Client: The target is protein phosphatase 2C from Legionellaceae: MTRIEQITSLPHDGIDVCEWVQEHGFGLYETMGARPSQEDAAFASWYTPDHFNLLAPPEIGRRLWTSYHLVNRSGHHFIHGGTTASTTVYDGQGTLITATLADSVSFAVVYDTQEQLVGVLRLNSMIHNPRFELDRIQSAGGVVFFDRINGQLAVSRAIGDFDFNAQVVCADASIDINPFDKIYAYLDIAAEHVAKVQIIVTCDGFTEPLASQTQKEHEQWLLHCFNKISFVSTQQEHLLAKALANEALASGSQDNISIAVQTLSPSAPFLIGIYDGHGGKDASRYTAEHIGSIFDSQCSLTQEAYAQQSLSADKNFTTYYRDNKDQQWYESLVAAEKKKRES

The starting binder is: GLTPMQADVLDGLQQLLRFFEEAERKRAIAAADPGAFSPDELAYLESLIPSQRIAANFLFDTIEDADFDDDFYDRIADLVDRVKELRDRLA

The two are predicted to dock like this:
Amino acid sequence: MTRIEQITSLPHDGIDVCEWVQEHGFGLYETMGARPSQEDAAFASWYTPDHFNLLAPPEIGRRLWTSYHLVNRSGHHFIHGGTTASTTVYDGQGTLITATLADSVSFAVVYDTQEQLVGVLRLNSMIHNPRFELDRIQSAGGVVFFDRINGQLAVSRAIGDFDFNAQVVCADASIDINPFDKIYAYLDIAAEHVAKVQIIVTCDGFTEPLASQTQKEHEQWLLHCFNKISFVSTQQEHLLAKALANEALASGSQDNISIAVQTLSPSAPFLIGIYDGHGGKDASRYTAEHIGSIFDSQCSLTQEAYAQQSLSADKNFTTYYRDNKDQQWYESLVAAEKKKRES
Amino acid sequence: GLTPMQADVLDGLQQLLRFFEEAERKRAIAAADPGAFSPDELAYLESLIPSQRIAANFLFDTIEDADFDDDFYDRIADLVDRVKELRDRLA
Repeated sequence: MTRIEQITSLPHDGIDVCEWVQEHGFGLYETMGARPSQEDAAFASWYTPDHFNLLAPPEIGRRLWTSYHLVNRSGHHFIHGGTTASTTVYDGQGTLITATLADSVSFAVVYDTQEQLVGVLRLNSMIHNPRFELDRIQSAGGVVFFDRINGQLAVSRAIGDFDFNAQVVCADASIDINPFDKIYAYLDIAAEHVAKVQIIVTCDGFTEPLASQTQKEHEQWLLHCFNKISFVSTQQEHLLAKALANEALASGSQDNISIAVQTLSPSAPFLIGIYDGHGGKDASRYTAEHIGSIFDSQCSLTQEAYAQQSLSADKNFTTYYRDNKDQQWYESLVAAEKKKRES
Repeated sequence: GLTPMQADVLDGLQQLLRFFEEAERKRAIAAADPGAFSPDELAYLESLIPSQRIAANFLFDTIEDADFDDDFYDRIADLVDRVKELRDRLA
């Protein structure tokens, strides 16, 4: 397993970031918006075509899940505040795997053989906020009022936030596995008509102008932005990211905005993450600095060695739900969220 | 009927009341029967109490700063007093 190249964008003050890695089809744009500092961070890495050949998509998902927990454990001495996370991996074999904490999101954008945008899919089937997770939070003994945990925290899952109880504000990622045929079926398009796929990873500053944060509204919002910026070339990923961010600002966003755009090459695996920090820069910085090496180490493990780790999903997800009276609650919440999305 | 903010305040007070009553009940049972709960169950409860006291204080400050009518303040007065009493006993 070999990583070819990586980039890291750390939290900072005072400048916009605009970065293009043309050989990988990648662009990043970050702006403070109206905030006095930028607490978002980003990480991207690109791999050899065979990097994930020995890992099925669910195994990649488990290693992402564990990687968030390992960032959380190793970072507890260095992190004040917390961060959201949306990390999307392309396995080089037709499957996207996304790991979500809170309300940073990833999209697949599909273009036809005439280079027309034909549809978008939010890859995160679930985002985590106190309203969506009220039953889990209350069962863990937490309290929610004003749509916030303790009246204060607007997210229900994060890396960091060690001032809150770890069962109330947890680092348990939602994992979504999206093979291309599932994406194309969702968009009602035949695979032979697809010419290009782009992955867009962003923080909630991009979606802030929306009154609601449903998957359908996020997808319609992105389509609206594309319609408004139709003059911008999609082949210059950094300029597309900048145009999308500027449309969100023009529509009233006042938050930090970070947008990464990756044009997919079918045999070129990648990992891209956006980490939206709150309560300071520590959590997003630490996550962007360490997620790559932690995930590489997890992917290098045999299946047996992975499963034997104390923070493997096999031991924690199954043990958590099997041995914890909240297991049926969590399965019910996931099912209820999926039912809301289908109706 | 209640405004959305009044409903949120009432719901928050009721959540805190339920938590503090349950915490006090479990402490009393554990004092009378040290084997009634596992050490992990008691440690988890004890880990929640400080954050719930902070959440209660935040809610009380919000109530004091709000400009609710007298009828609503009268309606929640006993509940506020009870939650304050329990918060203090669980210090």

Consultant: Every structure and binding outcome here is a computer prediction rather than a measurement.

Client: What does Q15I+L59I do to the binder in the first round?

Consultant: It is predicted to be very harmful, so the starting design remains the incumbent. On binder helix 1, Q15 hydrogen-bonds to target Q138 and the V144 backbone. Isoleucine still touches target V143, but its side chain cannot make either bond. On helix 2, I59 keeps target F145 and loses F146, while binder Y44 loses its bond to target N165. The missing hydrogen bonds probably matter, though neither mutation is tested alone.

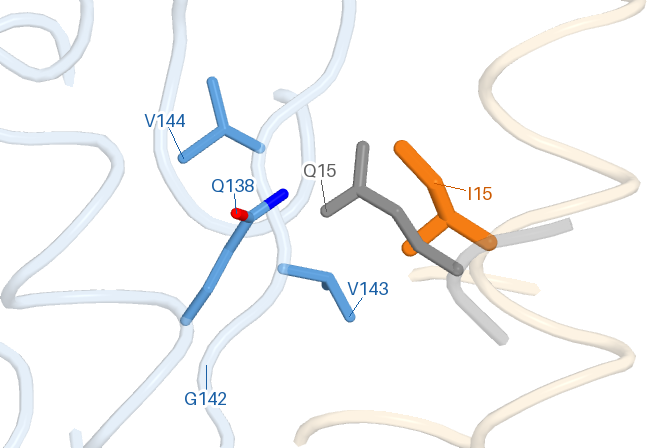
Q15I beside target Q138, V143 and V144, with the old side chain gray, the new one orange and the target blue. Throughout, dashed lines are the polar contacts of just the one model drawn; some don't hold up in repeat predictions, and the text doesn't count them.

Client: What about M5F+S51E+Q52N?

Consultant: This set is predicted to be helpful and becomes the incumbent. On helix 1, F5 rests against target F146, which methionine only grazes. On helix 2, the longer E51 reaches target F164 and N165 and hydrogen-bonds to the N165 backbone. N52 gives up target V143 but keeps the bond to the G141 backbone. The aromatic pairing and the added reach could both contribute.

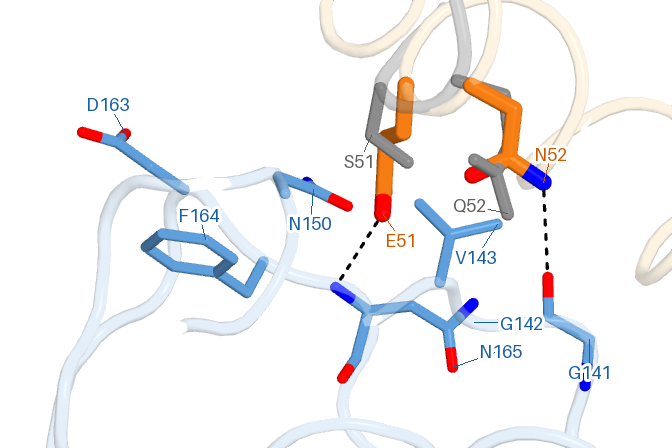
Q52N and S51E with target G141, V143, F164 and N165.

Client: How does Y44F+L48V+E51D compare with that?

Consultant: It is predicted to be harmful and is dropped. All three mutations trim helix 2 side chains. Without the hydroxyl, F44 loses hydrogen bonds to the target's A140 backbone and N165. V48 no longer reaches N165, and D51 only brushes it while losing target F164. Together they seem to loosen the hold on this loop.

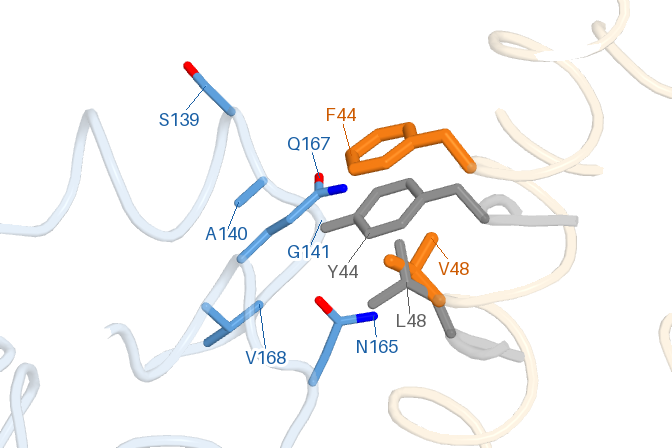
Y44F and L48V near target A140, G141, N165 and Q167.

Client: And L16M+A55I?

Consultant: That pair is predicted to be very harmful, so the incumbent stays. M16 meets target V143 as leucine does, and I55 adds V143 to alanine's contacts with target F145 and N150. However, binder S47 loses a hydrogen bond to target N165, and L48 comes away from G141 and N165. A bulky, branched residue at 55 may prop helix 2 off the surface.

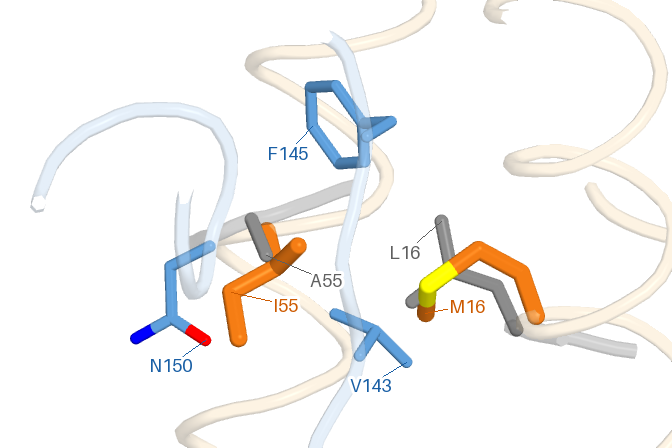
A55I and L16M with target V143, F145 and N150.

Client: What happens with D8E+I54G?

Consultant: It is predicted to be harmless, with no real gain, and is not carried forward. On helix 1, E8 stays against target F146 and adds a bond to its backbone, but also sits near the negative charge of target D147. Those effects may cancel. Binder position 54 has no stable contact either way.

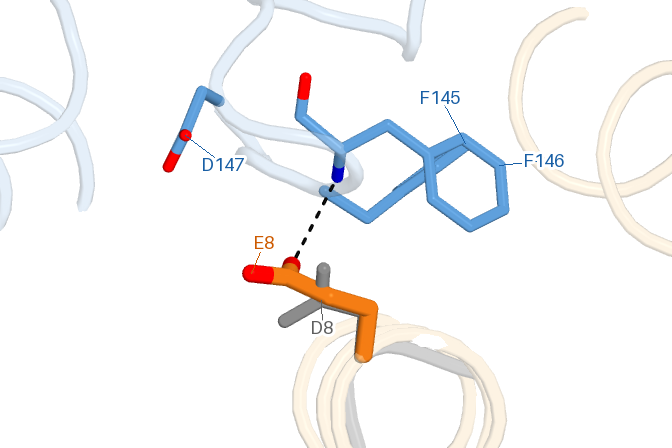
D8E beside target F145, F146 and D147.

Client: How about F58L+A77G?

Consultant: This round is predicted to be harmless too, leaving the incumbent in place. Binder L58 keeps target G151 but loses F145 and F146, which suggests that a ring at 58 is dispensable. Position 77, on helix 3, makes no lasting contact before or after.

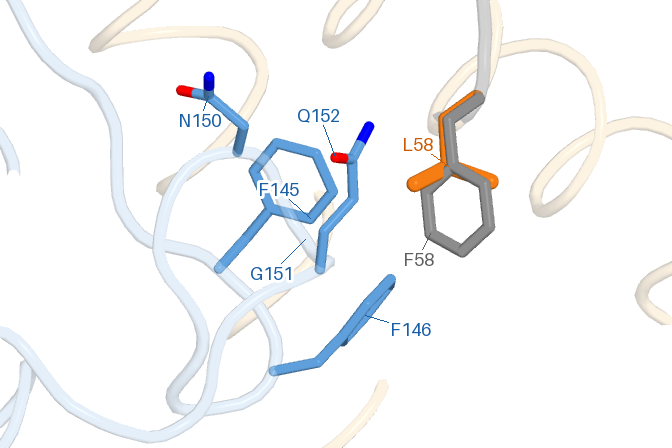
F58L with target F145, F146 and G151.

Client: What comes of Y44R+F58I?

Consultant: The pair is predicted to be helpful, and both mutations join the incumbent. Binder R44 retains the bond to the target's A140 backbone and lies against A140 and Q167, though it lets go of N165. I58 keeps target F145 and trades F146 and G151 for Q152. Arginine is a long, flexible donor well suited to backbone carbonyls, but the contacts do not clearly explain the gain or show which mutation supplies it.

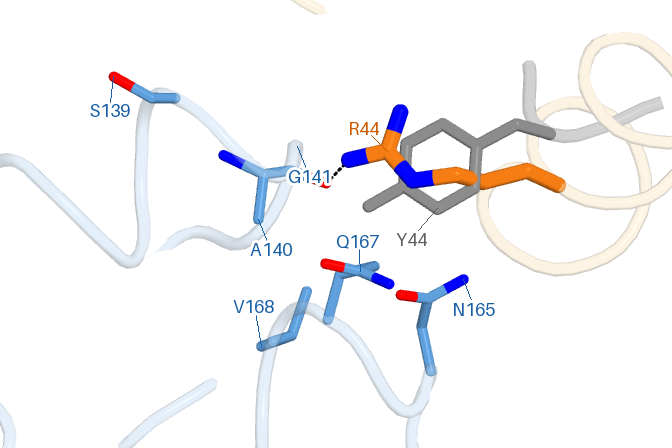
Y44R near target A140, N165 and Q167.

Client: Where does F5L+L48V+N52S lead?

Consultant: It is predicted to be harmful and is set aside. Each smaller residue keeps its target partners: L5 touches F146, V48 touches G141 and N165, and S52 bonds to the G141 backbone. The visible loss is binder R44's bond to target A140, so the smaller side chains may subtly change how the binder sits.

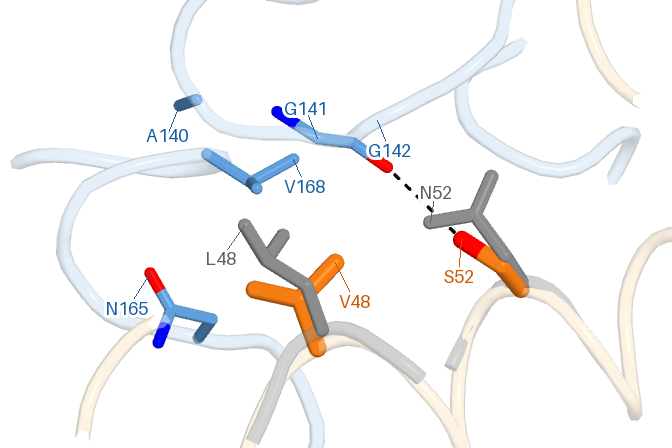
L48V and N52S near target A140, G141 and N165, with the old binder laid onto the new pose.

Client: And L48P+E51D+L59F?

Consultant: This combination is predicted to be severely harmful, so the incumbent holds. Binder P48 loses target N165, and D51 keeps its backbone bond to N165 but no longer nestles against it or F164. F59 still meets target F145 and F146. Elsewhere, binder Q15 loses target V143, and R44 loses its A140 bond and Q167 contact. Proline may distort helix 2, which would fit such scattered losses.

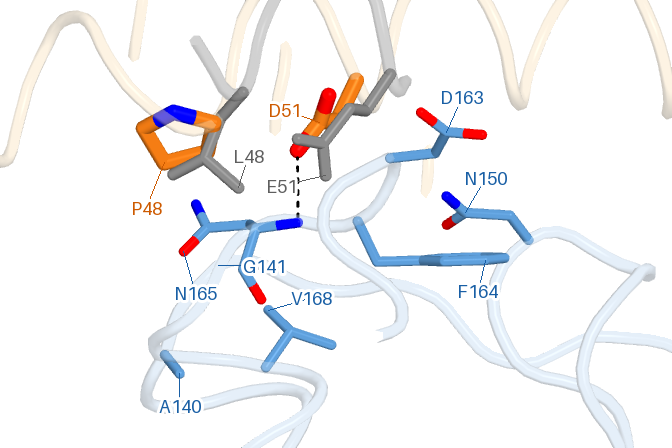
E51D and L48P with target G141, F164 and N165.

Client: What does N52E+I58F+T62V do?

Consultant: It is predicted to be harmful and is not kept. Binder E52 touches target V143 but forfeits the G141 backbone bond, plausibly because glutamate lacks asparagine's donor group. F58 regains its earlier contacts, V62 meets target F146 as threonine does, and R44 slips off target Q167. Position 52 is a reasonable suspect, though it is not isolated.

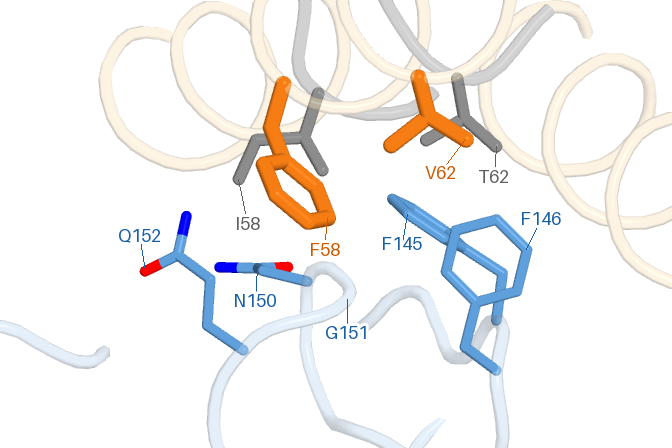
I58F and T62V beside target F145, F146, G151 and Q152.

Client: How does F19Y+N52V fare?

Consultant: These mutations are predicted to be harmful, and the incumbent is unchanged. On helix 1, residue 19 only skims target G141 with either ring. V52 cannot form the side-chain bond to G141 and hardly reaches the target, which again points to the value of that bond.

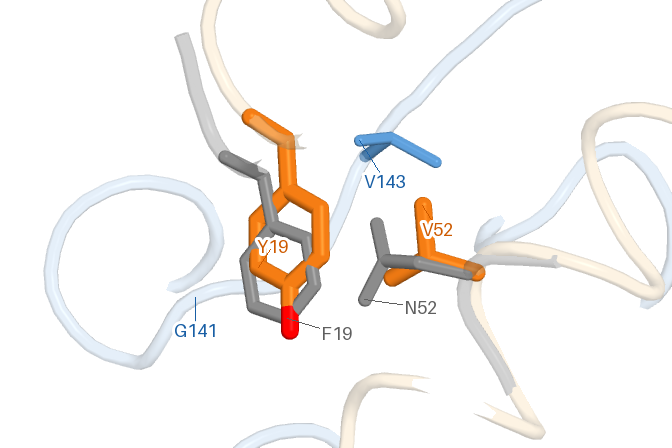
N52V and F19Y with target G141 and V143.

Client: What about Q15N+L48F?

Consultant: It is predicted to be very harmful and is discarded. Binder F48 spreads onto target A140, G142 and V168, while E51 gains a bond to target N150 and N52 reaches V143. Yet N15, one carbon shorter than glutamine, loses the bonds to target Q138 and V144. Binder R44 also loses its A140 bond, and E51 leaves F164. The new contacts apparently cannot make up for those lost.

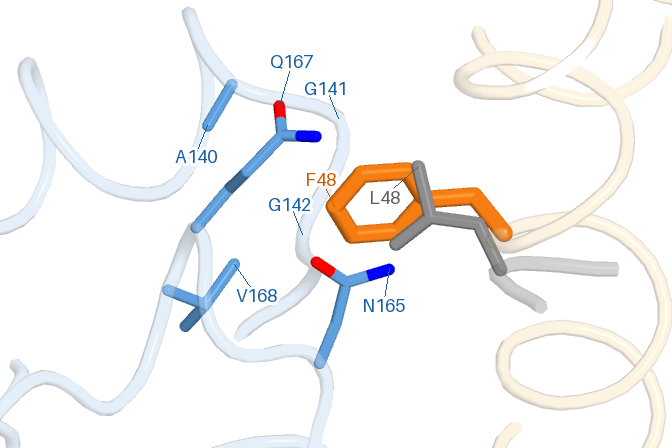
L48F among target A140, G141, G142, N165 and V168.

Client: And E51S+N52E?

Consultant: That round is predicted to be strongly harmful, so neither mutation stays. Returning binder position 51 to serine removes its hold on target F164 and N165. E52 again swaps the G141 bond for contact with V143, and R44's bond to A140 disappears. Helix 2 thus loses links to the target backbone on both loops, a likely reason for the large drop.

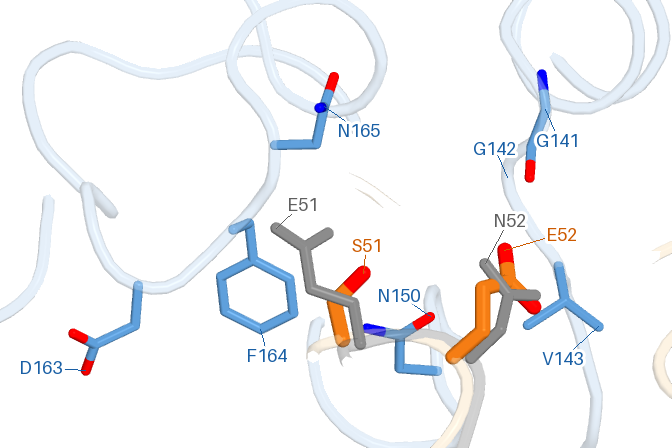
E51S and N52E near target G141, V143, F164 and N165.

Client: What is the effect of L16P+I54L?

Consultant: It is predicted to be very harmful, and the incumbent stands. Beforehand, binder L16 sits against target V143 and I54 only grazes target Q152. The variant cannot be placed reliably on the target, so its contacts are unknown. Proline lacks the backbone NH that a helix relies on and may disrupt helix 1.

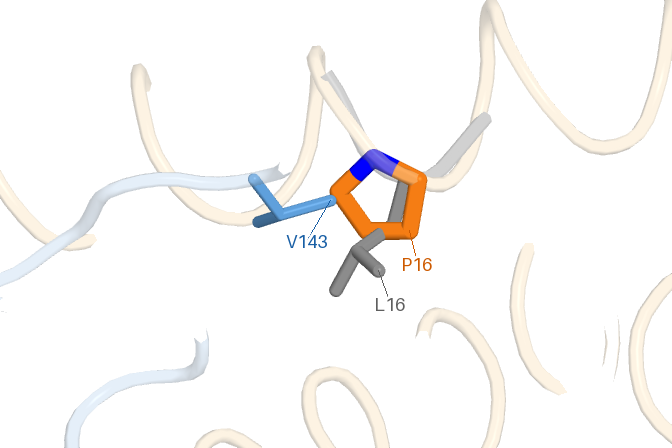
L16P with target V143.

Client: How about F5Y+L16P?

Consultant: This pair is also predicted to be very harmful and is dropped. No trustworthy arrangement emerges, so it is unclear whether Y5 would keep F5's contact with target F146. The shared L16P is the likelier cause, and little can be concluded about tyrosine.

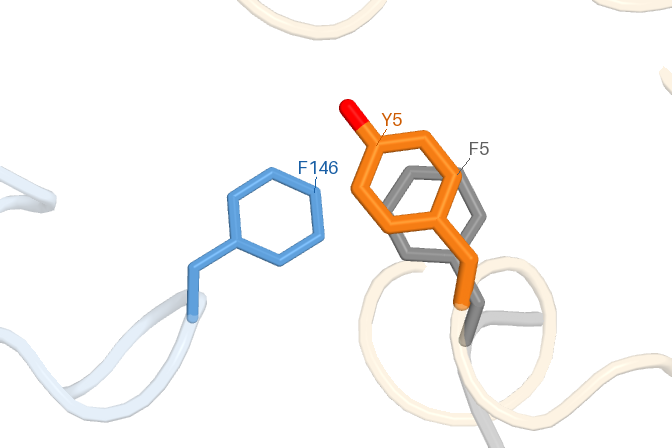
F5Y with target F146.

Client: Which design comes out best?

Consultant: The best predicted binder carries M5F+Y44R+S51E+Q52N+F58I: GLTPFQADVLDGLQQLLRFFEEAERKRAIAAADPGAFSPDELARLESLIPENRIAANILFDTIEDADFDDDFYDRIADLVDRVKELRDRLA

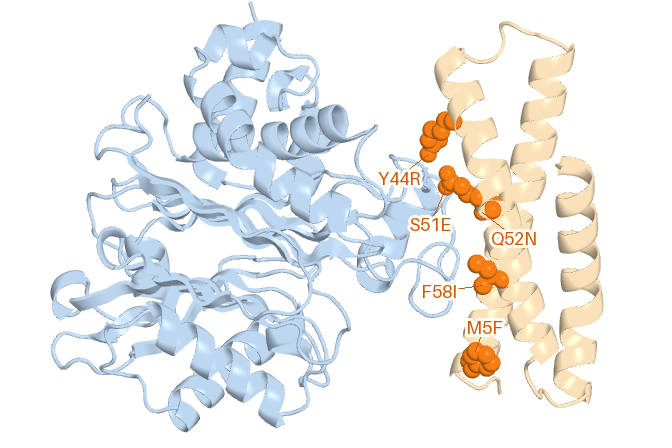
The whole final complex, with the target pale blue, the binder pale orange and side chains that differ from the start as orange spheres.

Client: So what does this target want from a binder?

Consultant: The predictions favor two intact helices that combine nonpolar packing with hydrogen bonds to the target's backbone. Binder F5, D8, V9, L59 and T62 surround target F146, while A55, I58 and L59 cover F145, and L16 meets V143. An aromatic ring appears useful at 5 but unnecessary at 58.

For the polar contacts, they favor glutamine at 15 for target Q138 and V144, arginine at 44 for A140, and a donor such as asparagine at 52 for G141. Glutamate at 51 has the length to reach target F164 and N165, with binder S47 and L48 also holding N165.

They disfavor proline in either helix, shorter side chains at 15 or 51, and glutamate or valine at 52. Keeping 55 small and leucine at 48 looks safest, since bulkier replacements add contacts in designs that fare far worse. Because every round combines mutations, these preferences for single positions remain inferences.